The starting design was an 89-residue helical minibinder against a DUF7718 domain-containing protein from Haladaptatus.

Target sequence: MAGPQNFEDNLGTWRGRTYLMAVRGTPDYFDPDDFSVNVYYKDAATESSIDIARVDTSHGYTHMDRLFRDPKDKKPVDWDIWEAIDHFEEYWPRYAKQFEKSWG

Starting binder sequence: SAEEKYEYLIELLESGRKDEAMRYIESLDPDEARYVAQRLFERYVAPEEGDEEARRAQRRLQRALGLSPDELRRFILRLTSTAMRVAKR

A model of the two together, with the target as the first chain:
Amino acid sequence: MAGPQNFEDNLGTWRGRTYLMAVRGTPDYFDPDDFSVNVYYKDAATESSIDIARVDTSHGYTHMDRLFRDPKDKKPVDWDIWEAIDHFEEYWPRYAKQFEKSWG
Amino acid sequence: SAEEKYEYLIELLESGRKDEAMRYIESLDPDEARYVAQRLFERYVAPEEGDEEARRAQRRLQRALGLSPDELRRFILRLTSTAMRVAKR
């Protein structure tokens, strides 16, 4: 397969919002040179995707971002793509709760 | 062969033996684990659109494990990630 591959997973629902995980890997998911794992929901009122947390390799290292915080607040992690997936599969509700508190 | 080991893994799952399936993945050689991860992913996590064999296989595992479609995908994704950890040893 040529080019980046991606898939999306339905993480679940919390307080009326359905949270999704979008996974992208280049050249593929299994041994990517670059990847991102992004947690978001679709806001019904605006029809916009609202990102809440992400792990990616975009700045020459792997970092985890909580996207409701200062954009410079990037936490280095030593995770591969599968560890990032596992992390959000288990802990996405914590990020959803943190996001809600930061906006409300 | 890696294919035979994948087939055995599926037999374990179709028999409802989830814990044994997980331990079996942890016992694989790295190359075998990578192959198994790819096959699990292609069949159960992100199959090609219109893949009727994948849909039938998914329904068989849903019935065998008593899982909804979303629960099966989540469980198989966990098996896939475990296999990839083995593959990277």
């Amino acid at each position: 397969m040529a080019g980046p591959q991606n898939f999306e997973d339905n993480l679940g629902t919390w307080r009326g919002r359905t949270y999704l995980m979008a996974v992208r890997g280049t050249p593929d998911y299994f041994d990517p040179d670059d990847f991102s794992v992004n947690v978001y929901y679709k806001d019904a009122a605006t029809e916009s995707s609202i990102d809440i947390a992400r792990v990616d390799t975009s700045h020459g290292y792997t970092h985890m971002d909580r996207l409701f915080r200062d954009p410079k607040d990037k936490k280095p992690v030593d995770w591969d793509i599968w560890e990032a997936i596992d992390h959000f599969e288990e802990y996405w509700p914590r990020y959803a709760k943190q996001f809600e508190k930061s906006w409300g | 062969s890696a294919e035979e080991k994948y087939e055995y893994l599926i037999e374990l799952l179709e028999s409802g033996r989830k814990d044994e399936a997980m331990r079996y993945i942890e016992s694989l050689d790295p190359d075998e684990a990578r192959y198994v991860a790819q096959r699990l992913f292609e069949r159960y996590v992100a199959p090609e659109e219109g893949d009727e064999e994948a849909r039938r296989a998914q329904r068989r595992l849903q019935r065998a494990l008593g899982l909804s479609p979303d629960e099966l995908r989540r469980f198989i994704l966990r098996l896939t990630s475990t296999a990839m950890r083995v593959a990277k040893r």

The binder sat on the target through helices 3 and 5. From helix 3, Q38 lay against target F30, and F41 met an aromatic patch formed by target F7, Y29, F30 and W82. From helix 5, L77 touched target F7, I85 and E89, while T80, S81 and M84 gathered around target W82. Binder R73 hydrogen-bonded to the backbone of target E8 and formed a salt bridge with D9. Binder R85 and K88 paired with target D86 and D80, respectively.

All structures, and every gain, loss or tie described here, were computed rather than measured. Each variant was built on and compared with the parent, the best design up to that point.

## T80I

What T80I produced was tighter predicted binding. Both threonine and isoleucine on helix 5 rested against target W82, but replacing the hydroxyl with hydrocarbon probably suited the indole ring better. Elsewhere, binder L77 traded target E89 for W82, R34 gained a hydrogen bond to the target F30 backbone, and K88 added a salt bridge with target E83. This variant became the parent.

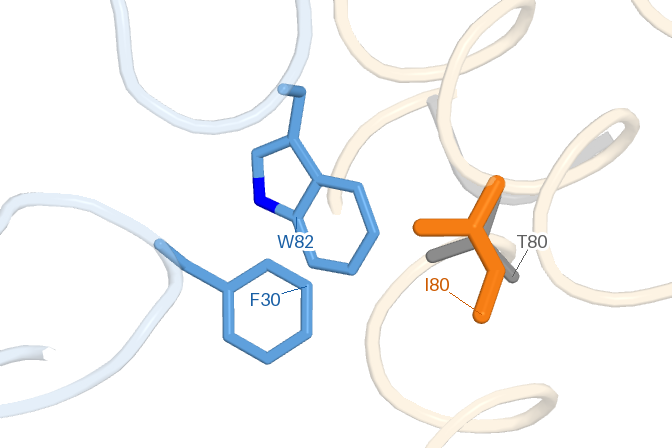
Binder T80I beside target F30 and W82, with the old side chain gray, the new one orange and target residues blue. Throughout, dashed lines are the polar contacts of just the one model drawn; some don't hold up in repeat predictions, and the text doesn't count them.

## E42Y and L77Y

The binder was modified through E42Y and L77Y, and its predicted affinity fell. Binder Y42 reached target F30, where glutamate had made no lasting contact. Y77 kept leucine's partners, target F7, D9 and W82, added I85 and E89, and hydrogen-bonded to D9. However, the binder shifted, losing the backbone hydrogen bonds of its R34 and R73 and the contact between its V45 and target F7. The added bulk may have displaced it, and the parent was retained.

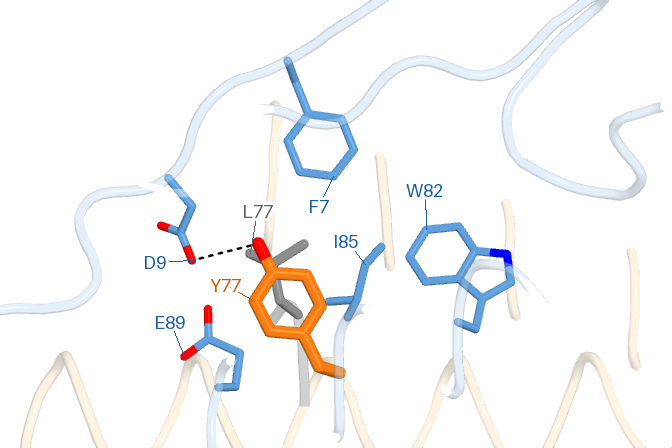
Binder L77Y with target F7, D9, W82, I85 and E89.

## S81A

Here S81A was examined, and predicted binding was essentially unaffected. Serine had hydrogen-bonded to the backbone of target W82 and touched D86. Alanine fitted against both residues without that bond, suggesting that the hydroxyl was dispensable. With no clear gain, serine stayed.

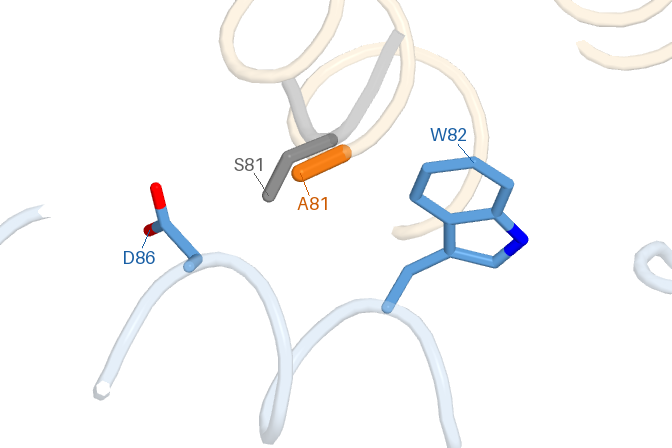
Binder S81A with target W82 and D86.

## L77A

L77A was flagged as probably binding far more loosely than the parent. Leucine had spanned target F7, D9 and W82, and with alanine the binder could not be placed reliably. A methyl group presumably left too much space unfilled between the target's aromatic rings. Leucine was kept.

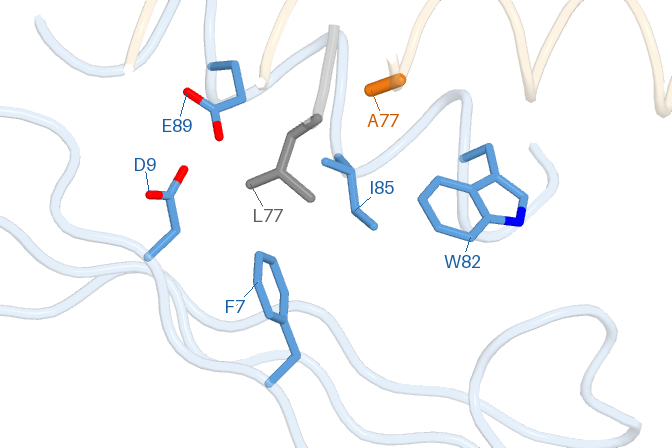
Binder L77A with target F7, D9, W82, I85 and E89.

## R74Q and S81N

What R74Q and S81N produced together was much weaker predicted binding. Binder R74 and S81 had hydrogen-bonded to the backbones of target N10 and W82, respectively, and the variant had no dependable docked structure. Asparagine may have crowded a site where alanine fitted, but the two effects could not be separated. Neither mutation was kept.

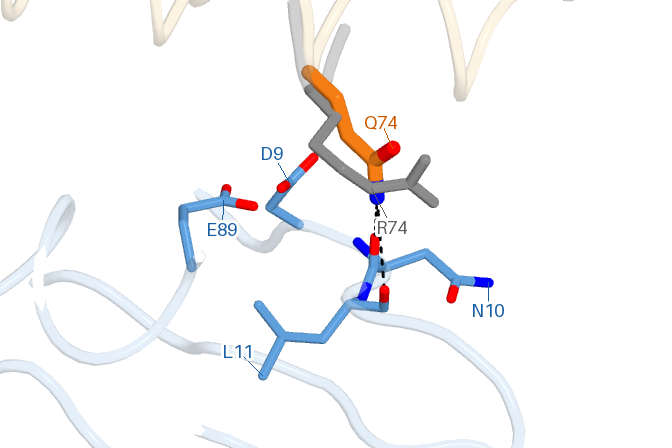
Binder R74Q with target D9, N10, L11 and E89.

## V45A and R74P

With V45A and R74P, the binder's predicted affinity fell sharply. Alanine lost valine's contact with target F7, and proline gave up the hydrogen bond to the target N10 backbone, only grazing E89. Binder L77 and K88 also lost target W82 and E83, respectively. Proline lacks a backbone NH and may have distorted helix 5, although the lost F7 contact could also have mattered. Both were discarded.

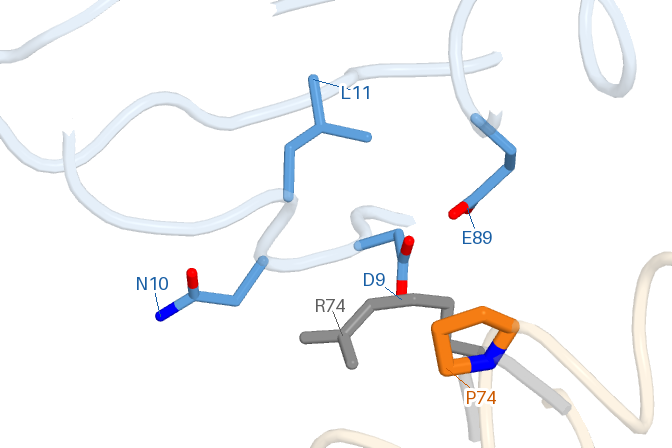
Binder R74P with target D9, N10, L11 and E89.

## K88Y

Here K88Y was examined, and predicted binding was diminished. Lysine had formed salt bridges with target D80 and E83. Tyrosine instead lay against D80 and W82 and hydrogen-bonded to the F30 backbone, while binder R34 lost its own bond to that backbone and V45 and L77 lost aromatic contacts. A positive charge appeared to suit this acidic edge better than a ring, so lysine stayed.

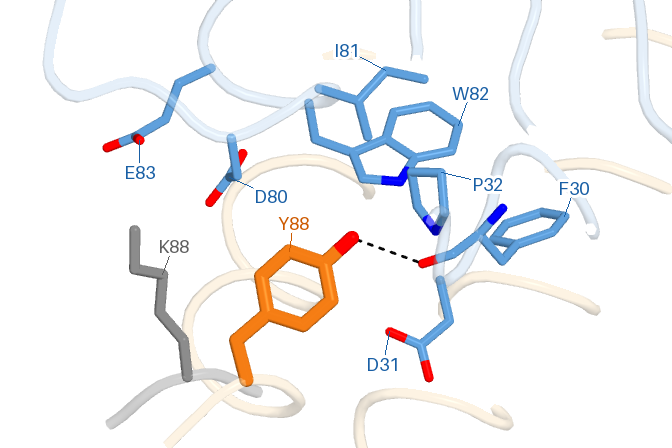
Binder K88Y with nearby target residues, including F30, D80, W82 and E83.

## Q38I and S81Y

Flagged next were Q38I and S81Y, probably far looser than the parent. Glutamine had rested on target F30 and serine between W82 and D86, but the variant's placement was uncertain. Tyrosine was plausibly too large for serine's space, though a contribution from the branched isoleucine could not be excluded. The parent was unchanged.

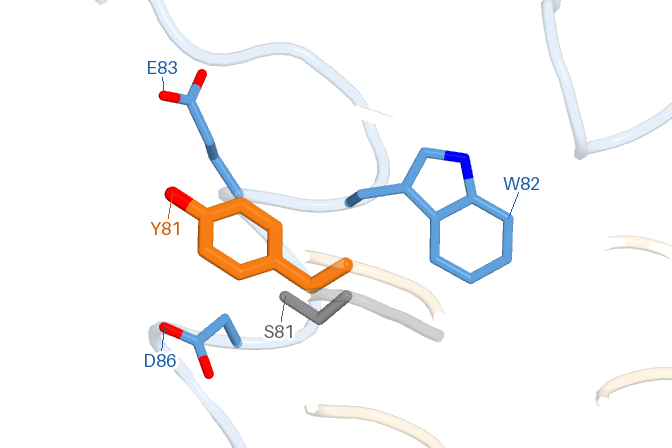
Binder S81Y with target W82, E83 and D86.

## R73E

What R73E produced was much weaker predicted binding. Arginine had donated a hydrogen bond to the target E8 backbone and paired with D9. Glutamate could do neither and put a negative charge close to D9. Repulsion and the missing donor likely explained the drop, and the mutation was dropped.

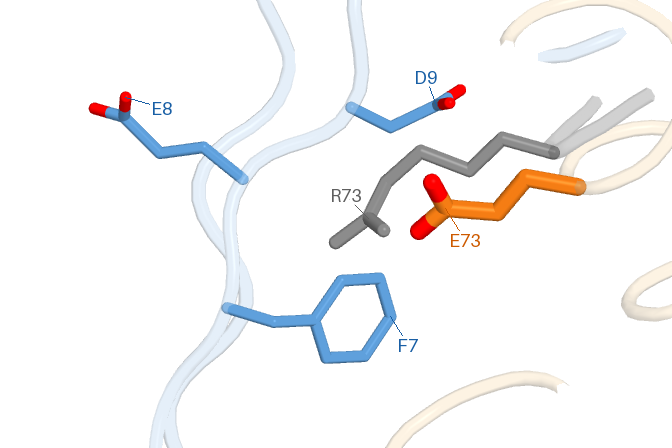
Binder R73E with target F7, E8 and D9.

## R74H

When the binder was modified through R74H, its predicted affinity held about steady. Histidine preserved arginine's hydrogen bond to the target N10 backbone, added bonds to D9 and E89, and touched L11. The extra contacts brought no clear benefit, perhaps because polar groups must give up bonds to water to form them. Arginine was retained.

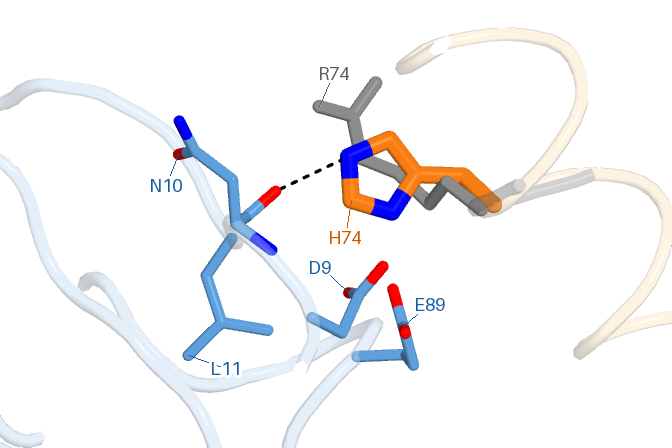
Binder R74H with target D9, N10, L11 and E89.

## A37V

Here A37V was examined, and predicted binding was greatly diminished. Alanine on helix 3 had sat against target F30, and with valine no trustworthy complex emerged. The ring probably lay too close to the helix to admit a branched side chain. Alanine stayed.

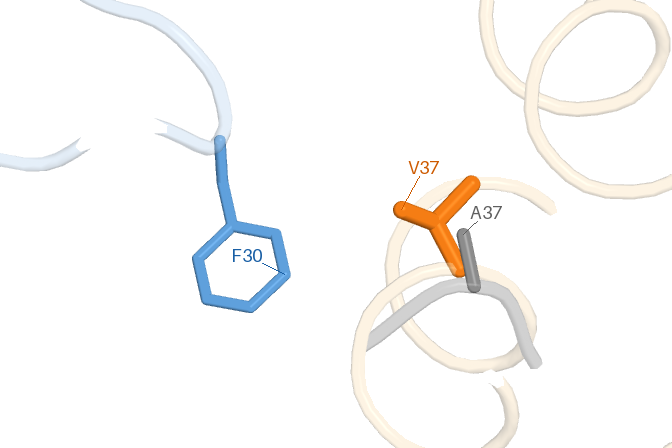
Binder A37V with target F30.

## Q38E and E48R

Q38E with E48R was flagged as probably looser than the parent. Binder residue 38 still touched target F30, and loop residue 48 made no persistent target contact before or after. Binder R34 lost its hydrogen bond to the F30 backbone. A new negative charge facing an acidic target may have been unfavorable, but the contacts did not establish which mutation mattered. Neither was adopted.

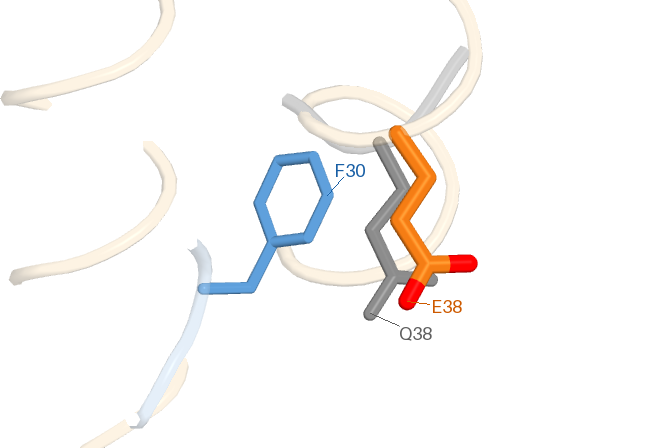
Binder Q38E with target F30.

## R34F and D70V

What R34F and D70V produced was weaker predicted binding. Phenylalanine replaced arginine's hydrogen bond to the target F30 backbone with a nonpolar contact. Binder residue 70 went from brushing target N10 to brushing L11. Meanwhile, binder L77 left target F7, D9 and W82 for E89, suggesting that the pair unsettled the central packing. The parent was kept.

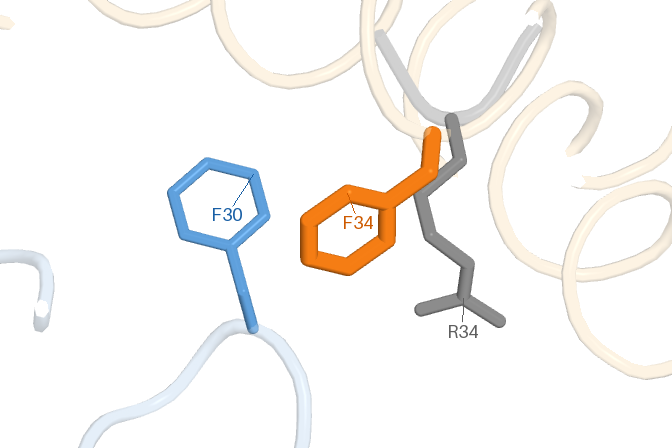
Binder R34F with target F30.

## F41Y and L77F

The binder was altered through F41Y and L77F, and its predicted affinity dropped steeply. Binder F41 had contacted target F7, Y29, F30 and W82, with L77 sharing F7 and W82. The variant could not be docked with confidence. Burying a hydroxyl, crowding in another ring, or both could have been responsible. Neither mutation went forward.

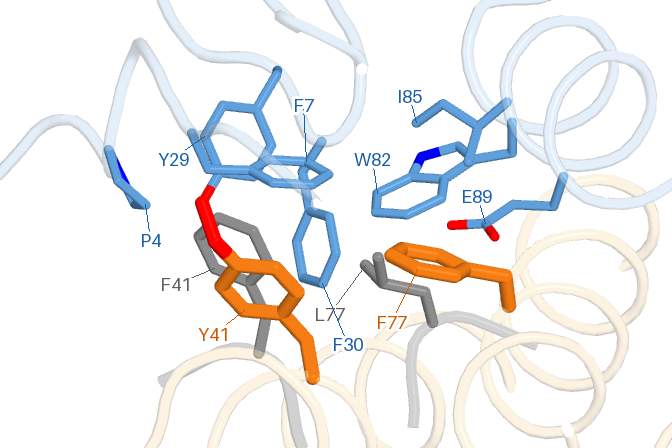
Binder F41Y and L77F with target residues including F7, Y29, F30 and W82.

## E42M and V45L

Here E42M and V45L were examined, and predicted binding was reduced. Methionine, like glutamate, did not consistently reach the target. Leucine only skimmed target F7, against which valine had sat firmly. Valine's compact shape may have fitted better, although an indirect effect of methionine remained possible. Both were set aside.

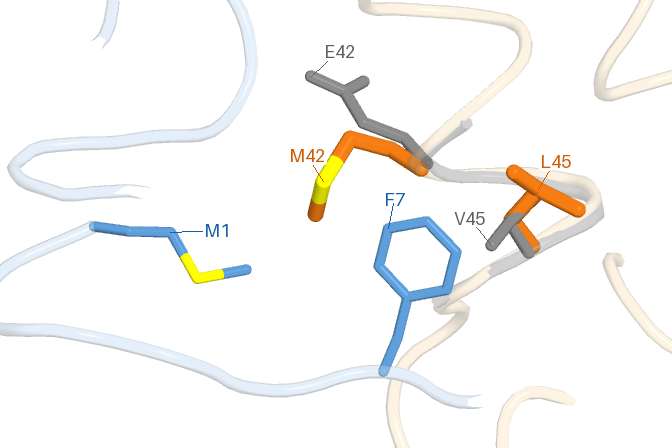
Binder V45L and E42M with target M1 and F7.

## A37Y

A37Y was flagged as probably far looser than the parent. Alanine's contact with target F30 gave way to a complex with no reliable arrangement. Together with A37V, this suggested that the space beside F30 was too tight for a larger side chain, whether aliphatic or aromatic. Alanine was again retained.

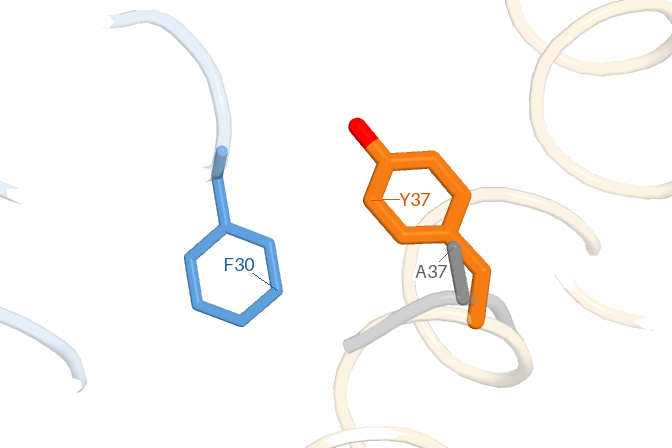
Binder A37Y with target F30.

## F41W and L77Y

What F41W and L77Y produced was much weaker predicted binding. Tryptophan kept target Y29, F30 and W82 but lost F7, while tyrosine kept F7 and W82 and exchanged D9 for I85. Binder R34 also lost its backbone hydrogen bond. The enlarged side chains probably fitted the aromatic patch poorly, though their separate effects were unknown. The parent stood.

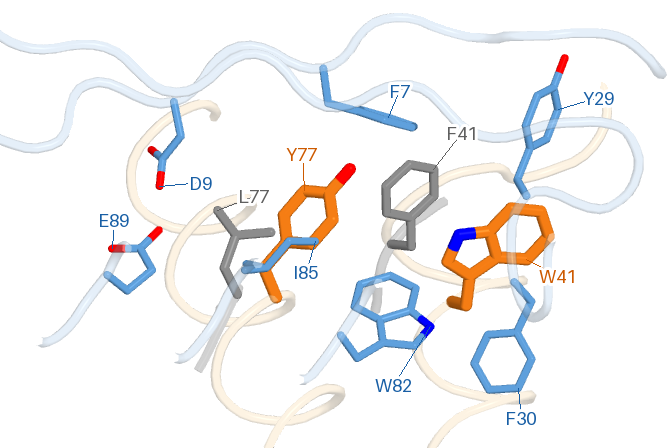
Binder F41W and L77Y with target residues including F7, Y29, F30, W82 and I85.

## A46Q and R73Q

The binder was modified through A46Q and R73Q, and its predicted affinity rose. In the loop after helix 3, alanine had only grazed target P4, whereas Q46 hydrogen-bonded to the target N6 backbone. Q73 preserved the bond to the target E8 backbone and replaced the D9 salt bridge with a hydrogen bond. Considered alongside R73E, this suggested that position 73 needed a donor but not necessarily a positive charge. Neither mutation could be credited alone, and both entered the new parent.

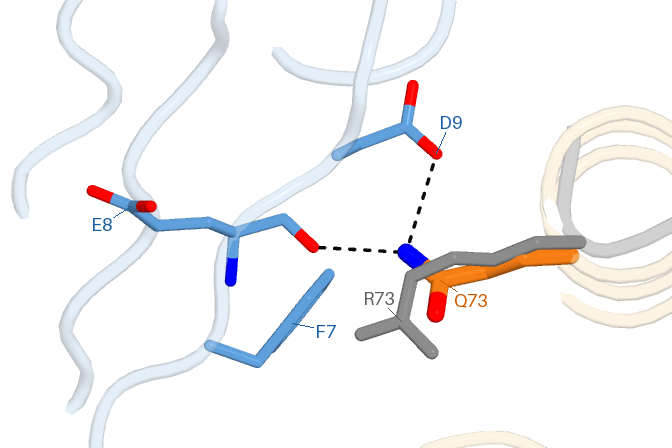
Binder R73Q with target F7, E8 and D9.

## V45F and R85H

Here V45F and R85H were examined, and predicted binding was greatly diminished. Phenylalanine extended valine's contact with target F7 to D9. Binder R85 had no stable target contact in this parent, while histidine touched W82 and E83 and hydrogen-bonded to D86. However, binder R34 and A37 lost target F30, and Q46 lost N6. The new rings may have pushed helix 3 out of place, and neither was kept.

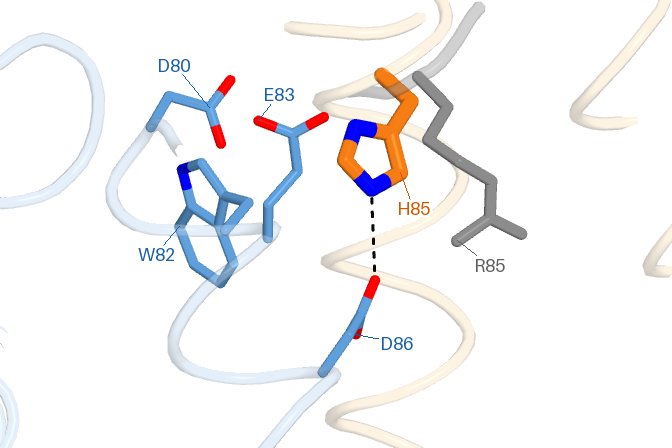
Binder R85H with target D80, W82, E83 and D86.

## The resulting design

The best design overall carried T80I, A46Q and R73Q. It was predicted to bind far better than the starting design, and its interface was modelled with confidence.

Final binder sequence: SAEEKYEYLIELLESGRKDEAMRYIESLDPDEARYVAQRLFERYVQPEEGDEEARRAQRRLQRALGLSPDELQRFILRLISTAMRVAKR

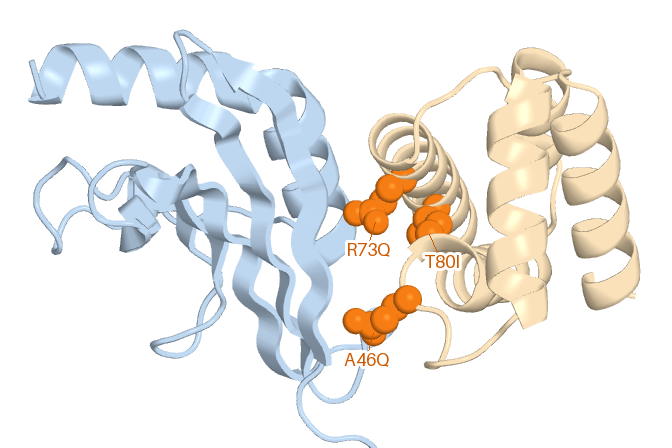
The whole final complex, with the target pale blue, the binder pale orange and side chains that differ from the start shown as orange spheres.

The predictions favored a closely fitted nonpolar center over target F7, Y29, F30 and W82. In the binder, this meant phenylalanine at 41, valine at 45, leucine at 77, isoleucine at 80 and methionine at 84, although the last was never varied. Position 37 called for a side chain as small as alanine, and either serine or alanine served at 81.

Around that center, the predictions favored hydrogen-bond donors facing the target's backbone: binder R34 to F30, Q46 to N6, Q73 to E8, and arginine or histidine at 74 to N10. Lysine at binder position 88 suited the acidic edge formed by target D80 and E83.

The clearest things to avoid were enlarging binder residue 37, shrinking 77, placing an acid at 73 and exchanging the charge at 88 for a ring. Paired mutations also argued, less directly, against proline at 74 and against added bulk at 41, 45, 77 or 81. Extra contacts often came at the expense of existing ones, and the predictions favored changes that preserved the fit against the aromatic patch.